User: The target is a RusA family crossover junction endodeoxyribonuclease from Hyphomicrobiales: MTAALAKTGARRRGIGEPGEGAADAVAPSLPVSFTIPTPPSANHLFRNVKGVGRVKAKHYEDFQRMAVAAVRRQKVPSFDGRVILVFGIERMDDRSDIDNRLKGAIDALVVAGIIQDDRFVTALWAAWLPPANGLTHVIIAPATEPLRVEFRPATSGACGSWFLAPSNEGDHDGHQPQ

The starting design is a 67-residue minibinder: MKYKILKITEIDNVKLKDGKYTKYEFLVEDKNGKKYEYSLYLSSSAKEFKTFPIRFYDNGSVELKFQ

The predicted pose of the binder on its target:
């Protein structure tokens, strides 16, 4: 049983260390960008089965498995505290409200162990991206640091993309809404 | 690039998973008159700050600051 401190230097990963194999080389104080499949609409995550109650739809189970695999392949670190999320969702149909895609996206981050639950999400930005490969683009950062993002419009449609930008301590032209 | 905020729509008590948020829908216009939309969801705890935790800059970037 090892929760050994890495101070000794001869570090093999012990059982019980948080984030082993996923995030132990990266400090979770920096923003991280990754992709997952776009989740199904929230209205299609569950179905009623007579005699059983509500069960997860098959396509939602498949989505979750694929999202966890994507997160792990990209070596996304776990975050212990409050976070800021930024979602860009490739818009593959015109029918859904963006809220309906966010429930599955957040749940995938929880299932993958990136956050404990969405009570740790202090703020969340979301925008539609142009249609492409059915991906959802995620930026996650600890809420203890300022996070500055730039929305850059796409050449077509009313869509755009989020890009990380350095926090500008000398910029005094900023203002708050309201 | 500068954005002009044309409209902010506030929607309280939005639940995405288990958390509760205030949603802000922004309609913005770039220098060419083209319109874009994006949304911000602030958790209930974020409303406790005396200043809104968002700052918009003239170059079109947005900064989130907490604590």
């Amino acid at each position: 049983m090892t929760a050994a401190l890495a101070k000794t230097g001869a570090r093999r990963r012990g059982i019980g260390e948080p984030g082993e194999g996923a995030a132990d080389a990266v400090a979770p104080s920096l923003p991280v960008s990754f992709t997952i499949p776009t989740p199904p609409s929230a209205n299609h995550l569950f179905r009623n089965v007579k005699g059983v109650g509500r069960v997860k739809a098959k396509h939602y189970e498949d989505f979750q498995r694929m999202a966890v695999a994507a997160v792990r392949r990209q070596k996304v670190p776990s975050f212990d505290g409050r976070v800021i999320l930024v979602f860009g969702i490739e818009r593959m149909d015109d029918r859904s409200d963006i809220d309906n895609r966010l429930k599955g996206a957040i749940d995938a981050l929880v299932v993958a162990g990136i956050i404990q639950d969405d009570r740790f999400v202090t703020a969340l930005w979301a925008a539609w991206l142009p249609p492409a490969n059915g991906l959802t683009h995620v930026i996650i950062a600890p809420a203890t640091e300022p996070l500055r993002v730039e929305f850059r419009p796409a050449t077509s449609g009313a869509c755009g993309s989020w890009f990380l930008a350095p926090s500008n301590e000398g910029d005094h032209d900023g203002h708050q809404p309201q | 690039m500068k954005y002009k905020i044309l409209k902010i729509t506030e929607i309280d008590n939005v639940k995405l998973k288990d958390g509760k948020y205030t949603k802000y829908e922004f309609l913005v216009e770039d220098k060419n008159g083209k319109k874009y939309e994006y949304s911000l969801y602030l958790s209930s705890s974020a409303k406790e700050f005396k200043t809104f935790p968002i700052r918009f800059y003239d170059n079109g970037s947005v900064e989130l600051k907490f604590q």

Where do they meet?

Advisor: Binder strands pair with the target's backbone at T122, L124, A126, L147 and V149, around target W125. Binder loops and a strand also reach the helical residues D99 to D118, and another strand follows the target's tail near H175. All structures and outcomes here, whether gains, losses or ties, are computed rather than measured.

User: What does the binder mutant F49Y/R55K do?

Advisor: Predicted affinity is essentially unchanged, so the starting design remains the parent. Helix residue 49 goes from no steady contact to grazing target T122. Strand residue 55 keeps target G174 but loses H175.

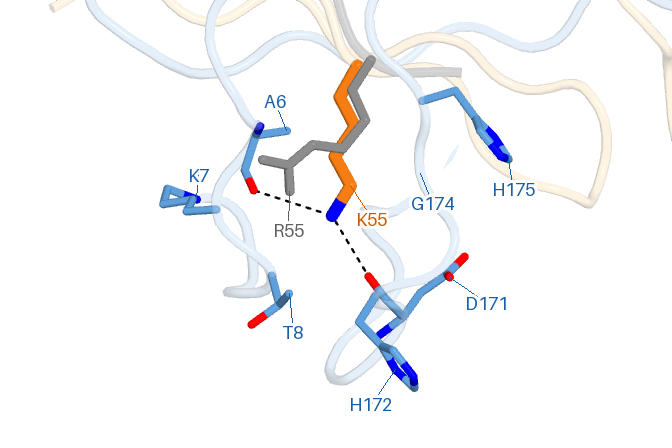
R55K near target G174 and H175, with the old side chain gray, the new one orange and target residues blue. Here and below, any dashes link polar atoms that lie close in one sampled model; the text counts only contacts that most of the models share.

User: And S39N/F49Y?

Advisor: This mutant outperforms in silico and becomes the parent. Strand residue 39 keeps its backbone hydrogen bond to target A126, and Y49 again only brushes target T122. These contacts don't explain the gain, and neither mutation is tested alone.

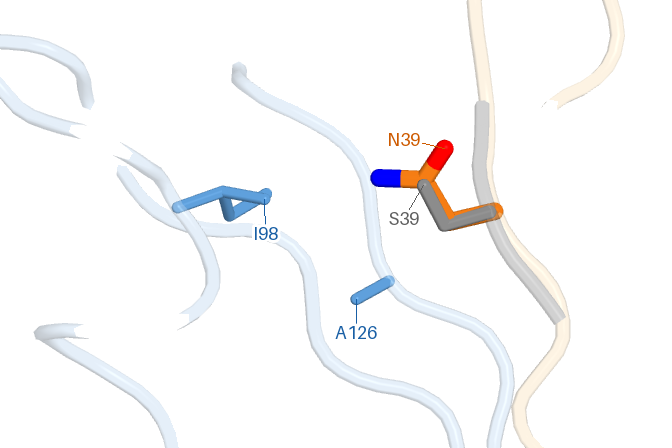
S39N beside target I98 and A126.

User: What about D58L/F66K?

Advisor: The modelled interaction gets weaker. Loop position 58 has no steady contact either way. Binder F66, also in a loop, rests against target I84, T122 and A123, whereas lysine finds no lasting partner. Losing that packing is a plausible cause, though D58L may contribute.

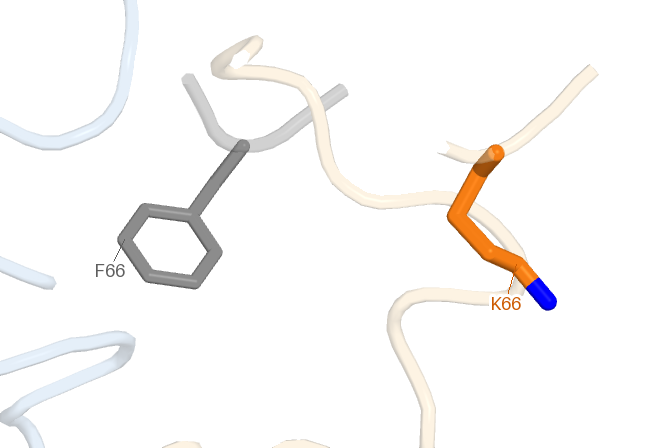
F66K, with the old binder laid onto the new pose and no target residue close enough to draw.

User: How does L64Q fare?

Advisor: It is predicted to weaken binding. Glutamine preserves this strand's backbone bond to target L147 and its contact with I84, but loses W125. A polar amide probably suits this hydrophobic patch less well than leucine.

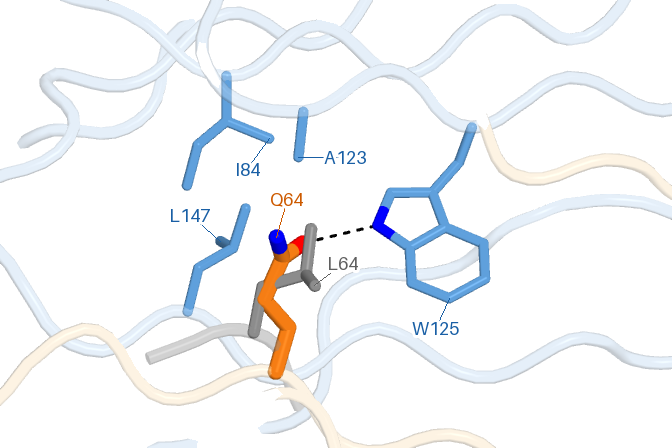
L64Q among target I84, A123, W125 and L147.

User: What happens with S61F?

Advisor: Predicted affinity decreases. On the same strand, serine lies against target R148, while phenylalanine meets E150 and A165 instead. Binder Y57 also loses its packing on R148, suggesting that the bulky ring disturbs the arrangement around that arginine.

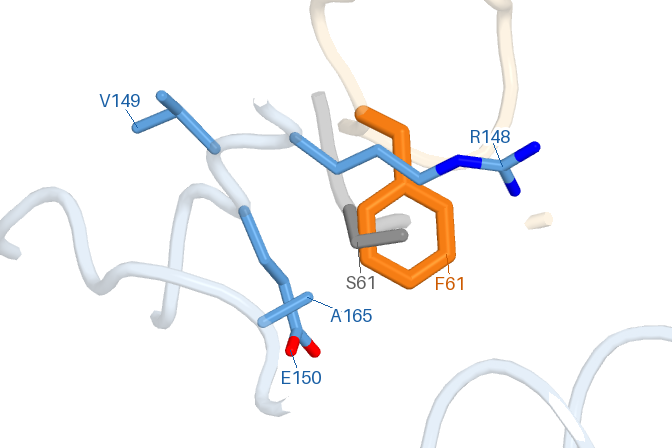
S61F near target R148, E150 and A165.

User: And N39V/N59R?

Advisor: The predicted effect is strongly negative. V39 retains the backbone bond to target A126 and adds packing on I98 and A126, while loop residue 59 still only skims target E150. However, the pose shifts, and binder L16 and K23 lose their packing on target D99. An arginine near target R148 could be repelled, but the two mutations can't be separated.

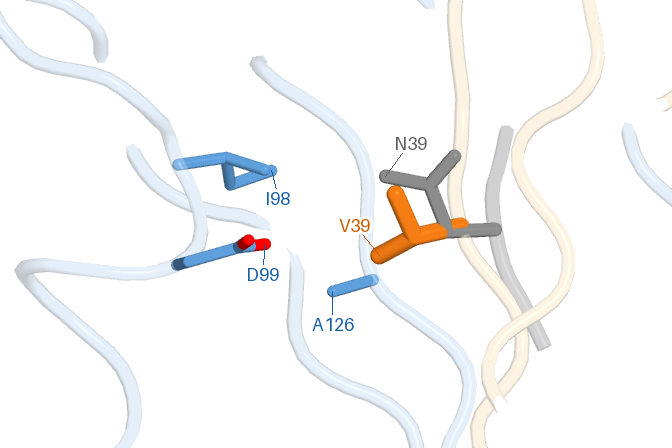
N39V beside target I98, D99 and A126.

User: What does F66E do?

Advisor: It underperforms in silico. Glutamate gives up the ring's contacts with target I84, T122 and A123 and merely grazes E145. Both charges tried here abandon that patch, so it appears to need a hydrophobic partner.

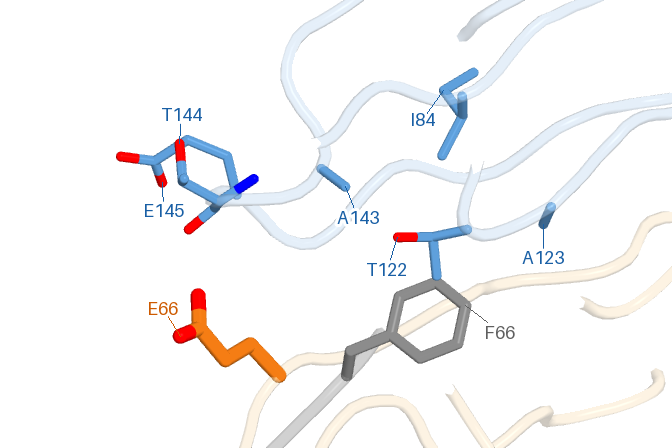
F66E with target I84, T122, A123 and E145.

User: How about Y57R?

Advisor: The modelled interaction weakens. This strand's tyrosine hydrogen-bonds to target R148 and packs against R148, H172 and G174. Arginine loses those contacts and puts a positive charge near R148, probably adding repulsion.

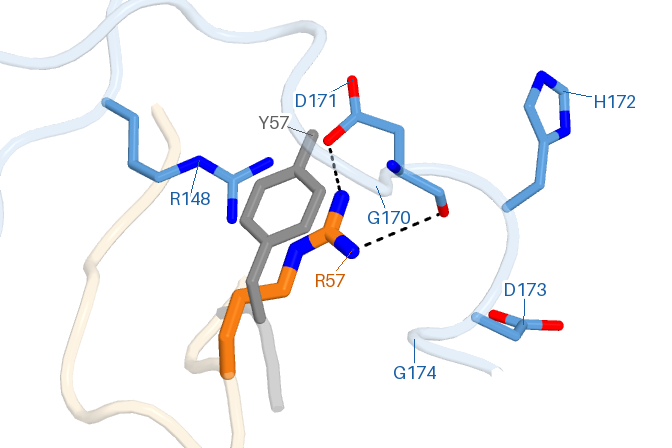
Y57R near target R148, H172 and G174.

User: And S43Y?

Advisor: Predicted affinity decreases sharply. Tyrosine keeps this strand residue's backbone bond and packing with target T122, and even reaches R119, although binder V62 loses target W125. The site may accommodate a large ring poorly, but the contacts don't account for so large a drop.

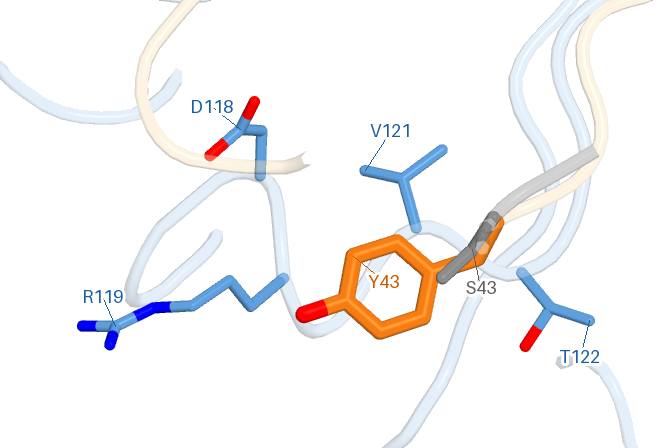
S43Y beside target R119 and T122.

User: What about L40A/E63D?

Advisor: This pair of strand mutations is predicted to weaken binding greatly. A40 still touches target W125, but with less hydrophobic surface to offer. Binder E63 lies along target P146 and R148, whereas the shorter aspartate loses both and hydrogen-bonds to S167. Either shortening could be responsible.

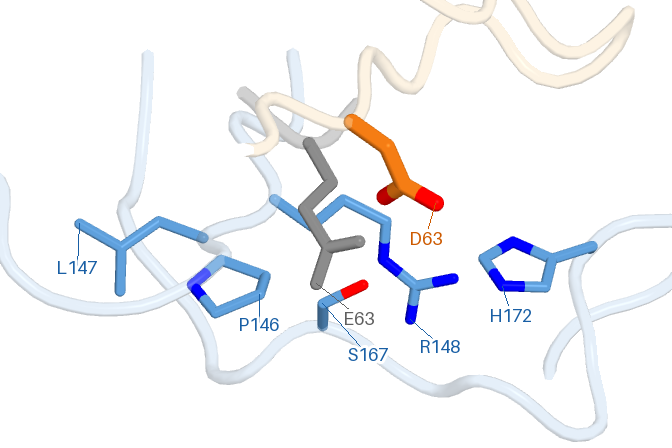
E63D with target P146, R148 and S167.

User: What does N59D do?

Advisor: Predicted affinity increases, and this mutant becomes the parent. Asparagine only brushes target E150, while the similarly sized aspartate forms a salt bridge with target R148. Charge complementarity is the likely reason, consistent with the poor predictions for both mutants that put arginine nearby.

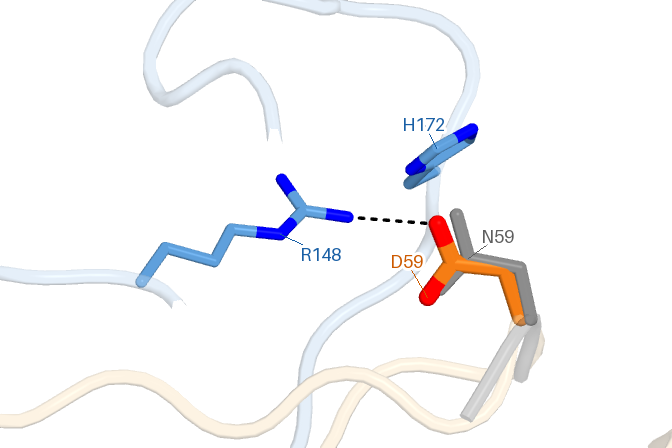
N59D near target R148 and H172.

User: And R55K alone?

Advisor: It underperforms the parent in silico. Lysine again keeps target G174 and loses H175, so arginine's broader end may fit the tail better. That inference is tentative, since the same loss was neutral alongside F49Y in an earlier parent.

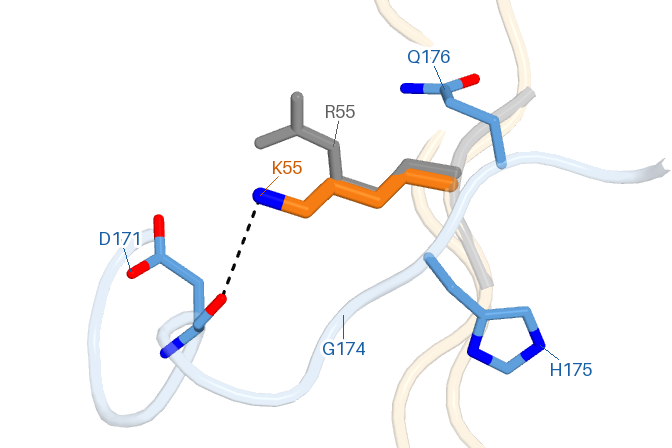
R55K alongside target G174 and H175.

User: How does Y38L/I54V compare?

Advisor: The predicted effect is neutral, and the parent stays. Both are strand positions. Leucine maintains tyrosine's contacts with target W125, F151 and W162. Residue 54 moves from skimming target H175 to P177 to packing on W125 and P177. Smaller hydrophobic residues seem tolerated, at least together.

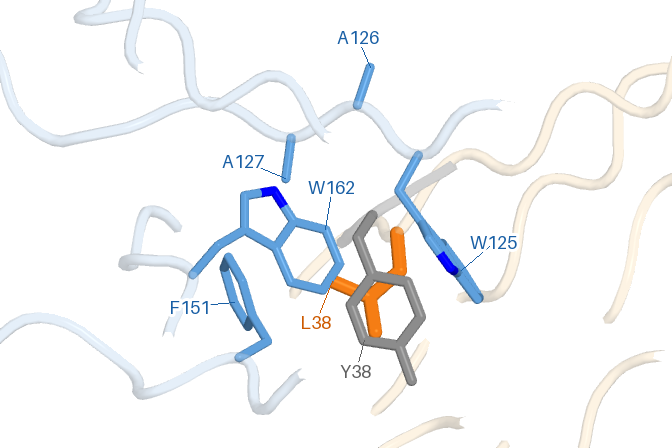
Y38L among target W125, F151 and W162.

User: What about Y36L?

Advisor: It is predicted to strengthen binding and is carried forward as the parent. This strand's tyrosine contacts target F151, P153 and A158; leucine keeps the first two and trades A158 for R152. Binder Y3 also gains contact with target E150. The compact side chain may settle more closely against this stretch.

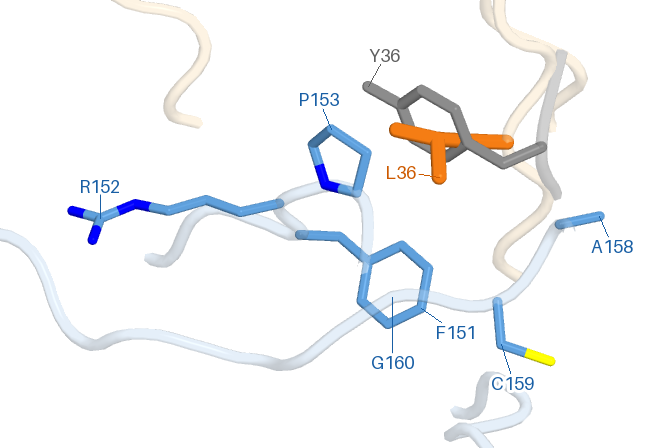
Y36L near target F151, R152, P153 and A158.

User: And Y21I?

Advisor: The modelled interaction gets weaker. This strand's tyrosine lightly touches target I106, D118, V121 and L124, while isoleucine makes no steady contact. Binder K17 also loses its salt bridge to target D107, despite gaining bonds to the backbone of D118 and V121. The ring may help position the neighboring binder loop.

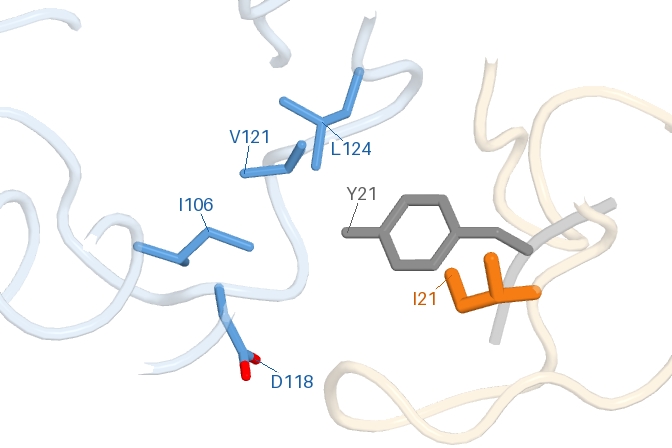
Y21I with target I106, D118, V121 and L124.

User: Which design is best overall?

Advisor: It combines Y36L/S39N/F49Y/N59D and far outperforms the start in silico, with a confidently predicted interface.

Its sequence is: MKYKILKITEIDNVKLKDGKYTKYEFLVEDKNGKKLEYNLYLSSSAKEYKTFPIRFYDDGSVELKFQ

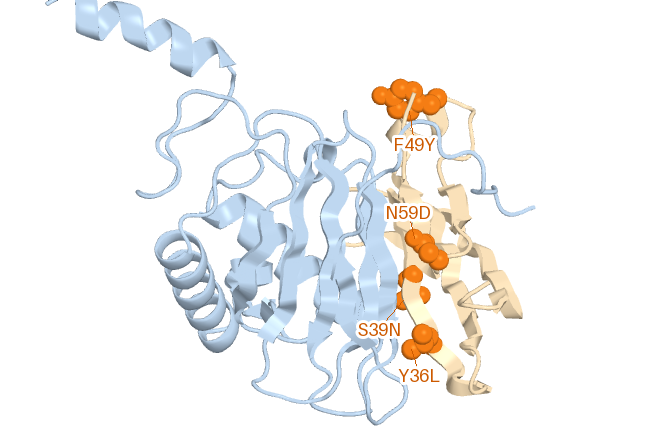
The final complex, with the target pale blue, the binder pale orange and side chains that differ from the start as orange spheres.

User: What does this target want from a binder?

Advisor: The predictions favor backbone pairing through binder positions 39, 41, 43, 62 and 64, supported by hydrophobic side chains. Binder L40, V62, L64 and tyrosine or leucine at 38 cover target W125. F66 covers the target's I84 patch, and leucine at 36 suits target F151 to P153.

Around target R148, they favor binder D59, Y57, a small S61 and probably the full length of E63. On the helical side, the modelled interface pairs binder K17 and K23 with target D107 and D99, and tyrosine is preferred at 21. N39 with Y49 is favored as a pair, and R55 more tentatively.

The predictions argue against polar or charged replacements at binder positions 64 and 66, large rings at 43 and 61, positive charge near target R148, and shortening 40 and 63 together.